# Mutating a minibinder against a DUF1579 family protein

Target, a DUF1579 family protein from Actinomycetes (possibly a single domain): MSAADPQHPFAALLGRWQTTGTVLDDAGAPAVAVEGTDEYELMVGDRWVVHRVDVRLGPDRARALELIGDHDPQARTWAMHAFDADGSYSLMRASRRPDGSWLFAADEVRAGLRVHADGRSMSATWERWMPPDRWLRWMDLRFERQNVCQPTG

Starting binder, 91 residues: EEFLYDDVVENLVIHLIRKKMERSSNGGTISVSDFFDFLEDQFESFYGDSEDAERVLRKFRREHPDPDRLLPFDEAERIIRRIFREFKRLQ

The predicted pose of the binder on its target:
């Protein structure tokens, strides 16, 4: 006999999201529009979430596939293994903040992500490290949950 | 033009075994026994109770019968790519 598992830690992210946002220049001014999709899918066995990114940054398409899993219970983090379309690999770690939002972090980039109270939208603020001593805002993103229902005509 | 899950998992498994071997006291090698135990754990993690994965791993384990032989990374990578090539054909 065992206790039921809690809700999967990434449950609120699952599904397909319409993405909008802005890449900022080094002075913090809007520079490039972001539009596209983000999708999170829980894989068989519930140990991995696949995150698919398909966005445009202005005229350029950016695609990535990210595997989120490999929970470290002592550190209270999950690995985020990302591969972009040219095969470049990067690693971040996800953790929950005390206010319930997510922190995604690596040595030179980080993001805060918040799922909004209605569960139908979320937002993220990305920063990049500028040596020797500060984090610069890099991207502001918004996500709206996509519905599969067709509009009535 | 889509990212295929199996291709990404293959590359991640190769990255993970390289990291495991770098931490090893065996000078960057891995025993056949530890190699296949690692792969079984990874396939269970990414694919669950897949009969195809179990069959492929059993076949390749039989091809490497000395559990104490030490594999260098280049050989470990080559075997992993062959395993995934066969696993993908069965899907």
């Amino acid at each position: 006999m065992s206790a039921a598992d809690p809700q999967h830690p990434f449950a609120a992210l699952l599904g397909r999201w319409q993405t909008t946002g802005t890449v900022l220049d080094d002075a913090g001014a809007p520079a490039v529009a972001v539009e596209g999709t983000d999708e999170y899918e829980l894989m068989v066995g519930d140990r991995w979430v696949v995150h698919r990114v398909d966005v445009r940054l202005g005229p350029d398409r950016a695609r990535a596939l990210e595997l989120i899993g490999d929970h470290d219970p002592q550190a209270r983090t999950w690995a985020m293994h990302a591969f972009d379309a040219d095969g470049s690999y990067s690693l971040m770690r996800a953790s929950r903040r005390p206010d319930g939002s997510w922190l995604f972090a690596a040595d030179e980039v980080r993001a805060g992500l918040r799922v909004h109270a209605d569960g139908r939208s979320m937002s993220a603020t990305w920063e990049r490290w500028m040596p020797p001593d500060r984090w610069l805002r890099w991207m502001d993103l918004r996500f709206e949950r996509q519905n599969v229902c067709q509009p009535t005509g | 033009e889509e990212f295929l899950y199996d291709d990404v998992v293959e590359n991640l498994v190769i990255h993970l075994i390289r990291k495991k071997m770098e931490r090893s006291s065996n000078g960057g090698t891995i025993s056949v026994s530890d190699f296949f135990d690692f792969l079984e754990d990874q396939f269970e993690s990414f694919y669950g109770d897949s009969e195809d994965a179990e069959r492929v791993l059993r076949k390749f384990r039989r091809e490497h019968p000395d559990p104490d032989r030490l594999l260098p990374f280049d050989e470990a990578e080559r075997i992993i790519r062959r395993i995934f090539r066969e696993f993908k054909r069965l899907q």

The site lay across target strands carrying V50, L65, L67, H81, F83 and Y89, bordered by loop residues including M43, R47, W48 and A85. The starting binder met it with an N-terminal loop (E1, F3), helix 1 (Y5, V8, N11, L12, H15) and helix 2 (S45, F46).

All structures and binding outcomes here were predicted from modelled complexes, and none was measured. Each candidate was made from, and compared with, the working design, meaning the best one up to that point. Residues belong to the binder unless labelled as the target's.

## H to N at position 15, F to Y at position 46

This candidate was a far poorer predicted binder, with no reliable pose. H15 had rested on target Y89, and F46 on target W48. Removing one ring or adding a hydroxyl to the other may have spoiled this packing.

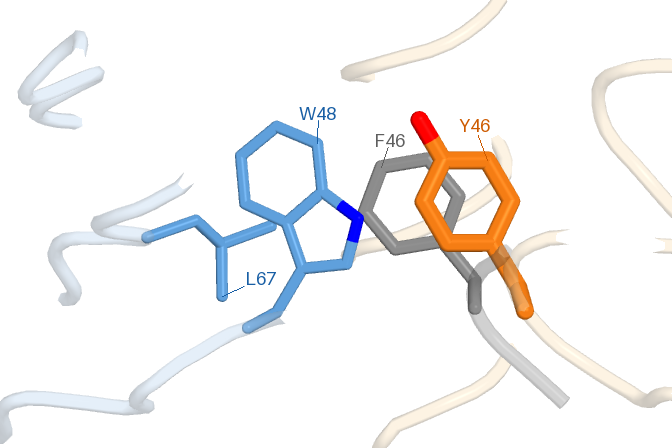
F to Y at position 46 beside target W48 and L67, with the old side chain gray, the new one orange and target residues blue, as in all close-ups. Throughout, dashed lines are the polar contacts of just the one model drawn; the text goes by what most predictions agree on, which may be fewer bonds.

## N to R at position 11, S to D at position 45, I to V at position 83

The modelled interaction got stronger, and this candidate became the working design. R11 kept the contact with target F83 and added a hydrogen bond to the backbone of target G87. D45 exchanged serine's hydrogen bond to target W48 for packing against it and a salt bridge with target R47. Position 83, in helix 4, made no lasting contact either way.

L12 and L16 also gained target W48, and F46 gained target L67. E1 and F3 lost backbone hydrogen bonds, and Y5 lost target M43. Arginine's reach and aspartate's charge plausibly helped, though neither was tested alone.

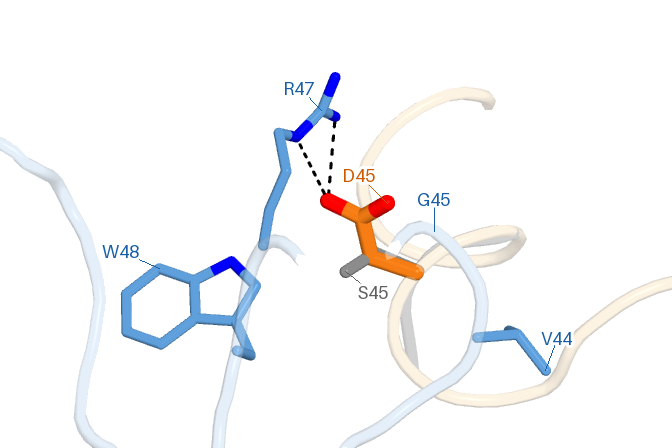
S to D at position 45 near target R47 and W48, with the old binder laid onto the new pose.

## F to Y at position 3, K to F at position 19, F to E at position 46

These mutations were predicted to destabilize the complex severely, leaving no trustworthy pose. F3 had lain against target R63, A64, L65, F83, D84 and A85, while K19 in helix 1 had no steady partner. Glutamate put a charge where F46 had met the hydrophobic target W48 and L67, a likely penalty.

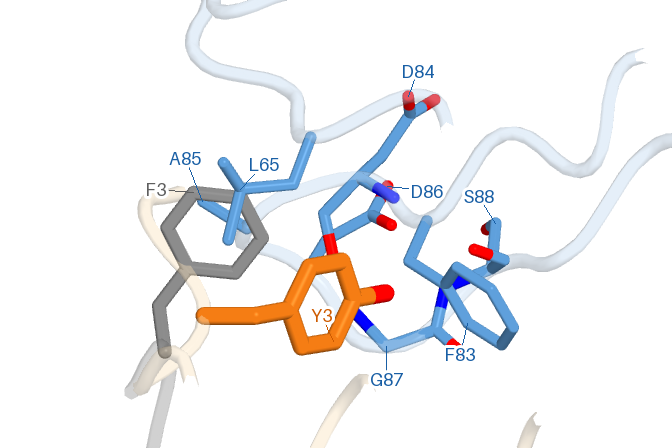
F to Y at position 3 near target L65, F83 and A85, overlaid on the earlier pose.

## R to E at position 11, Q to S at position 42, F to Y at position 46

The modelled interaction became much weaker, and the binder's placement was uncertain. Glutamate could not donate the hydrogen bond that R11 had made to target G87. Q42 in helix 2 had only grazed target W48, while tyrosine added polarity to a greasy contact.

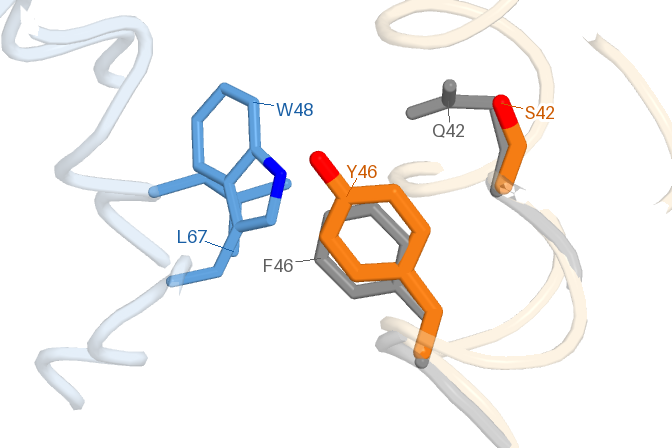
F to Y at position 46 and Q to S at position 42 near target W48 and L67, overlaid on the earlier pose.

## E to D at position 44, D to Y at position 45

A far poorer predicted binder resulted, without a dependable pose. E44 had only brushed target V44, so the likelier cause was the neutral, bulky tyrosine, which could not replace the salt bridge from D45 to target R47.

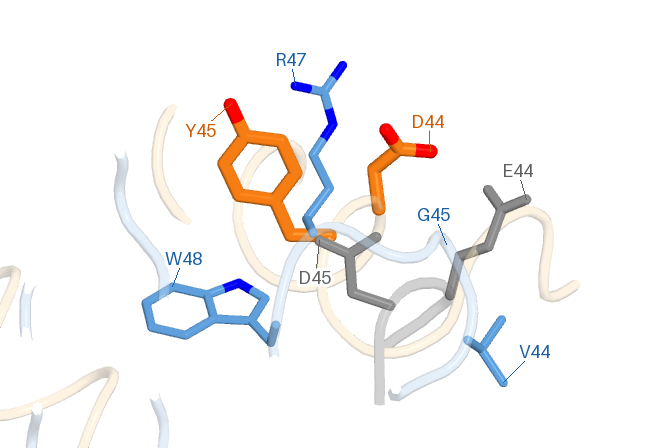
D to Y at position 45 and E to D at position 44 near target V44, R47 and W48.

## F to Y at position 3, F to I at position 46

The pair was predicted to destabilize the complex greatly. Y3 retained only target L65 and A85 from phenylalanine's broad footprint. I46 kept target W48, reached target M43 and made a backbone hydrogen bond with target G45, but lost target L67. The salt bridge from D45 also disappeared, suggesting a disturbance beyond the mutated residues.

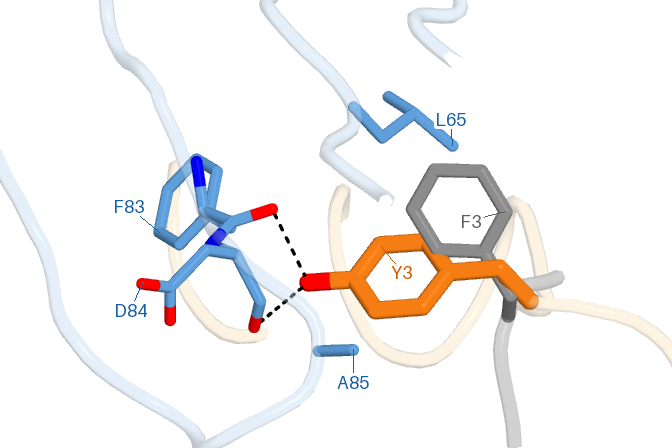
F to Y at position 3 near target L65, F83 and A85, with the old binder laid onto the new pose.

## Y to F at position 5, L to N at position 16, E to Q at position 44

The modelled interaction weakened sharply. F5 added target M43 to its contact with target V50, and Q44 remained peripheral. The polar N16, however, gave up leucine's packing on target W48, which may have outweighed that gain. R11 also lost its hydrogen bond, and F46 lost target L67.

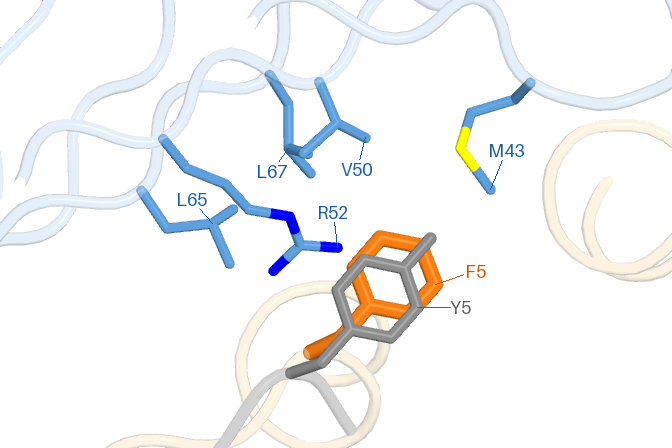
Y to F at position 5 near target M43, V50 and L65.

## F to H at position 3, Y to E at position 5, D to S at position 41

This candidate was a much poorer predicted binder. H3 held no steady contact, and E5 traded packing on target V50 for a salt bridge with target R52. S41 lost a marginal contact with target R47, while L16 and D45 stopped packing on target W48. The new charge pair apparently could not repay the lost packing.

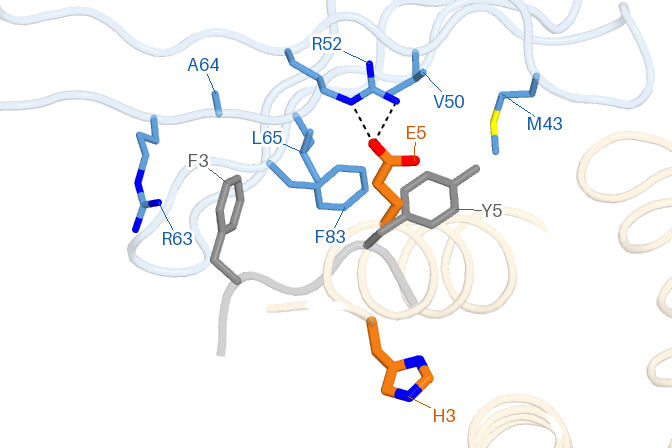
Y to E at position 5 and F to H at position 3 near target V50, R52 and L65.

## L to R at position 12, Q to D at position 42, F to V at position 46

Predicted binding fell steeply, and no credible pose emerged. L12 had sat among target W48, L67, H81 and F83, where a charge would probably be costly to bury. Valine also shrank the neighbouring contact at position 46, and aspartate added a charge at the rim.

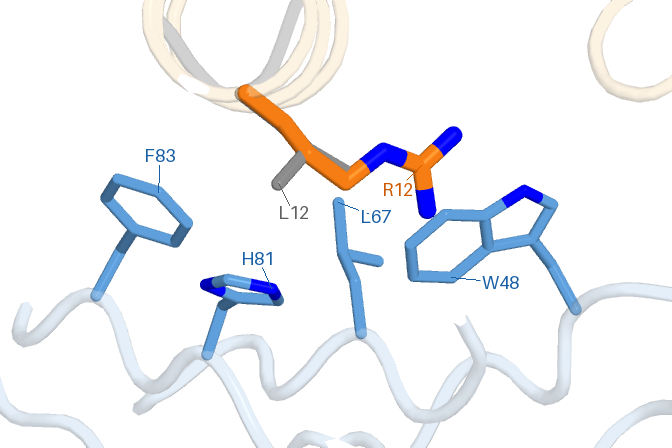
L to R at position 12 near target W48, L67, H81 and F83, overlaid on the earlier pose.

## F to W at position 3, D to W at position 45, F to V at position 46

The complex was predicted to be far less stable, and the binder shifted. W3 merely skimmed target L65. W45 hydrogen-bonded to target R47 and D70 but could not keep the salt bridge. V46 held target W48 without reaching target L67, and L12 lost both. The larger rings may have displaced the binder from its hydrophobic footing.

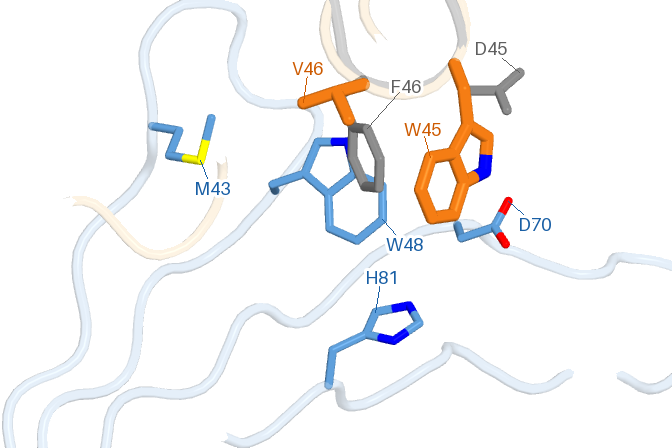
D to W at position 45 and F to V at position 46 near target W48 and D70, with the old binder laid onto the new pose.

## F to W at position 3, Y to M at position 5

The modelled interaction was much weaker. W3 hydrogen-bonded to the backbone of target D84 but lost target R63, A64 and L65, suggesting a poor fit along that strand. M5 kept target V50 and picked up target L65, while L16 lost target W48.

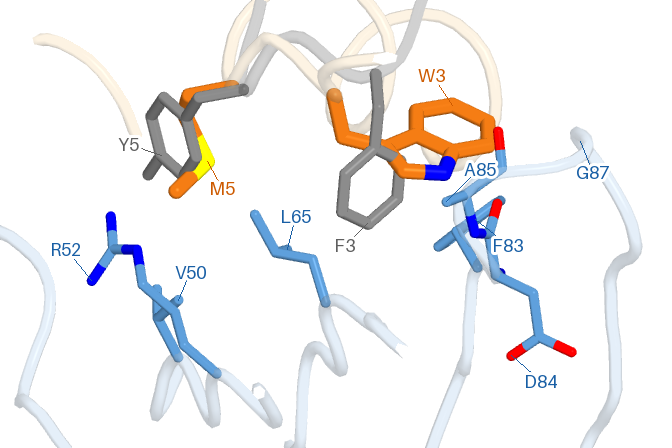
F to W at position 3 and Y to M at position 5 near target V50, L65 and D84.

## Y to W at position 5, G to K at position 28

These mutations were predicted to stabilize the complex and were carried forward. Where Y5 had packed only on target V50, W5 spanned target M43, V50, L65 and L67. D45 gained a hydrogen bond to target W48, although V8 and F46 lost target L67. Loop position 28 had no steady contact before or after, so the broader ring on this nonpolar patch was the likelier, though unproven, cause.

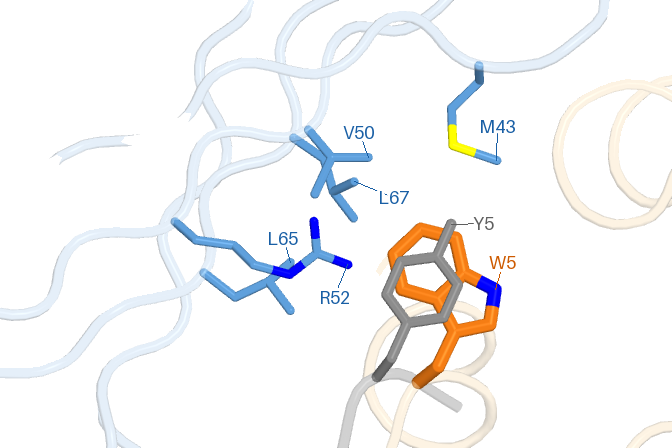
Y to W at position 5 near target M43, V50, L65 and L67.

## F to Y at position 3, R to K at position 11, L to P at position 12

The candidate was a far poorer predicted binder and could not be placed reliably. Proline probably disrupted helix 1 where L12 had packed on target W48, L67, H81 and F83. The hydroxyl of Y3 and the shorter reach of K11 toward target G87 may have contributed.

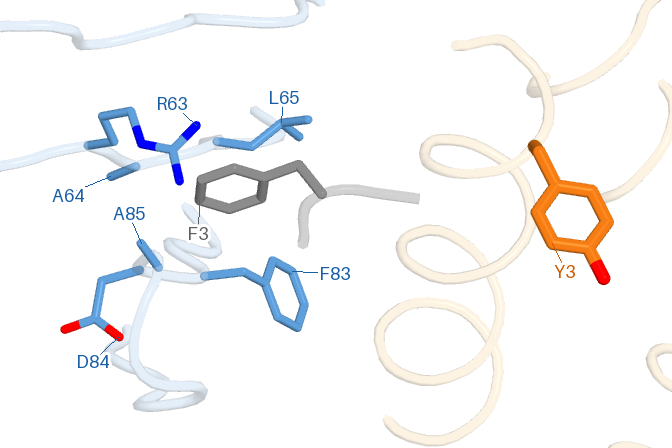
F to Y at position 3 near target R63, L65 and A85, overlaid on the earlier pose.

## F to L at position 3, L to K at position 12, L to M at position 16

A large destabilization was predicted, with no convincing pose. Lysine brought a charge into the hydrophobic surroundings of L12, a plausible cause. The candidate also lacked the flat ring of F3 and offered target W48 a more flexible partner at position 16.

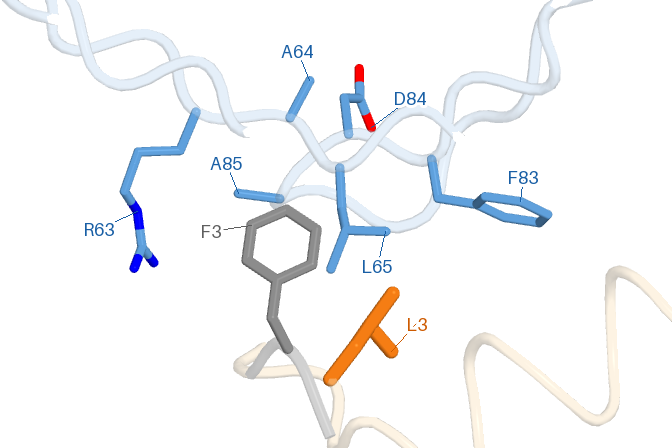
F to L at position 3 near target R63, L65 and F83, overlaid on the earlier pose.

## F to H at position 3, D to E at position 41, F to Y at position 46

The modelled interaction grew far weaker, and the pose was unresolved. D41 had no steady partner, which pointed to the two phenylalanines. Their replacements were aromatic but more polar, perhaps too much so for target L65 and W48.

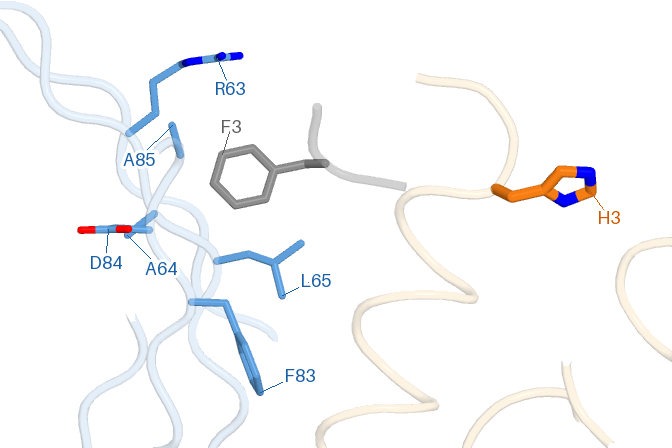
F to H at position 3 near target A64, L65 and F83, overlaid on the earlier pose.

## W to F at position 5, R to H at position 11, F to L at position 46

This combination made a much poorer predicted binder. The smaller F5 lost target M43 and L67. H11 packed on target F83 and Y89 without bonding to target G87, and H15 lost target Y89. L46 stayed on target W48, but D45 lost its hydrogen bond there. A new salt bridge from E2 to target R63 evidently did not compensate.

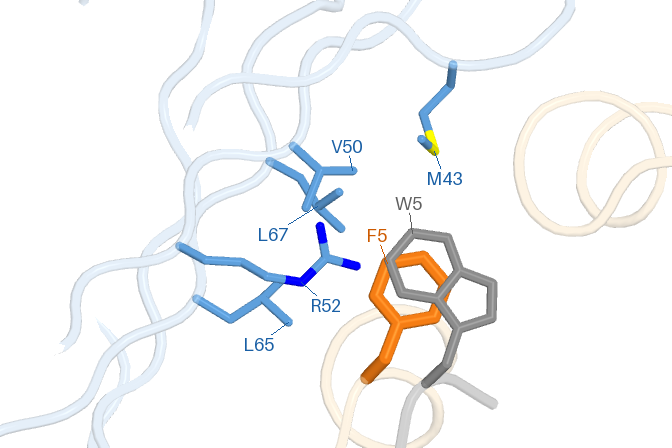
W to F at position 5 near target M43, V50, L65 and L67.

## L to D at position 4, V to I at position 8, E to D at position 40

The result was a better predicted binder, which became the working design. Position 4 in the loop and position 40 in helix 2 had no lasting target contacts before or after. I8 packed on target F83 as valine had, with an extra methylene group. F46 regained target L67, while F3 and L12 lost target F83. These contacts did not clearly explain the gain.

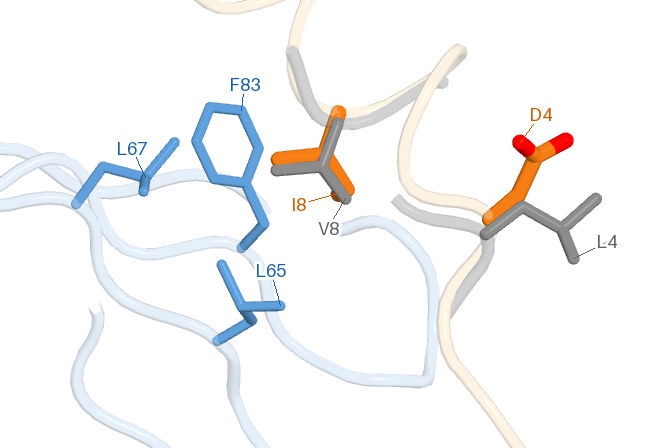
V to I at position 8 and L to D at position 4 near target L65, L67 and F83.

## L to V at position 12, R to I at position 23, F to M at position 46

These mutations were predicted to destabilize the complex markedly. V12 touched target F83 but lost target L67, and M46 kept target W48 but lost target M43 and L67. I23 gave up arginine's faint contact with target D72, and H15 moved from target Y89 to H81. Both packing residues stayed hydrophobic, so size and shape probably mattered too.

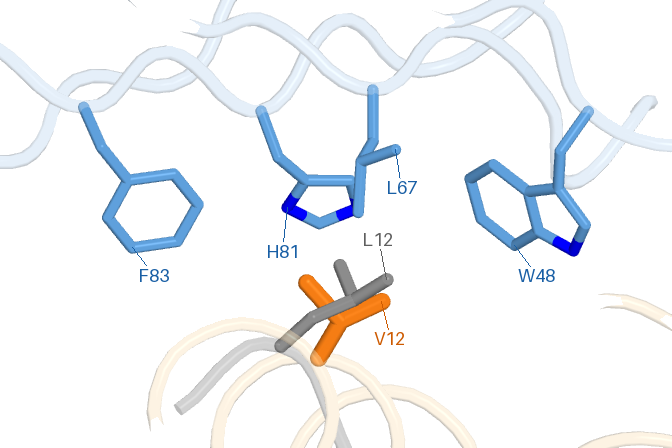
L to V at position 12 near target W48, L67, H81 and F83.

## The final design

The best design overall carried D4, W5, I8, R11, K28, D40, D45 and V83. It was a far better predicted binder than the start, with a confidently modelled interface.

Final sequence: EEFDWDDIVERLVIHLIRKKMERSSNGKTISVSDFFDFLDDQFEDFYGDSEDAERVLRKFRREHPDPDRLLPFDEAERIIRRVFREFKRLQ

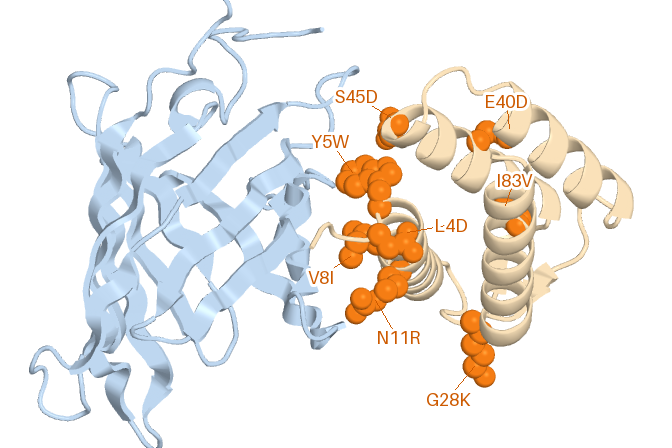
The final complex, with the target pale blue, the binder pale orange and side chains that differ from the start as orange spheres.

## What the target wants from a binder

The predictions favored hydrophobic side chains shaped to cover the target's strands. F3 lay along target R63 to L65 and against target D84 and A85. W5 covered target M43, V50, L65 and L67, and I8 met target F83. L12, L16 and F46 gathered around target W48, with L12 and F46 also reaching target L67.

Around this core, the models favored a long hydrogen-bond donor at position 11 for the backbone of target G87, and a short acid at position 45 for target R47. H15 rested on target Y89, and K19 paired with target D70, though close to the like charge of target R93.

The predictions argued against charge or proline at position 12, polar residues at position 16, smaller side chains at position 5 and bulky aromatics at position 45. Every candidate that replaced F3, L12 or F46 was a far poorer predicted binder, even with similar side chains. Because mutations always came in groups, these preferences remain inferences about individual positions.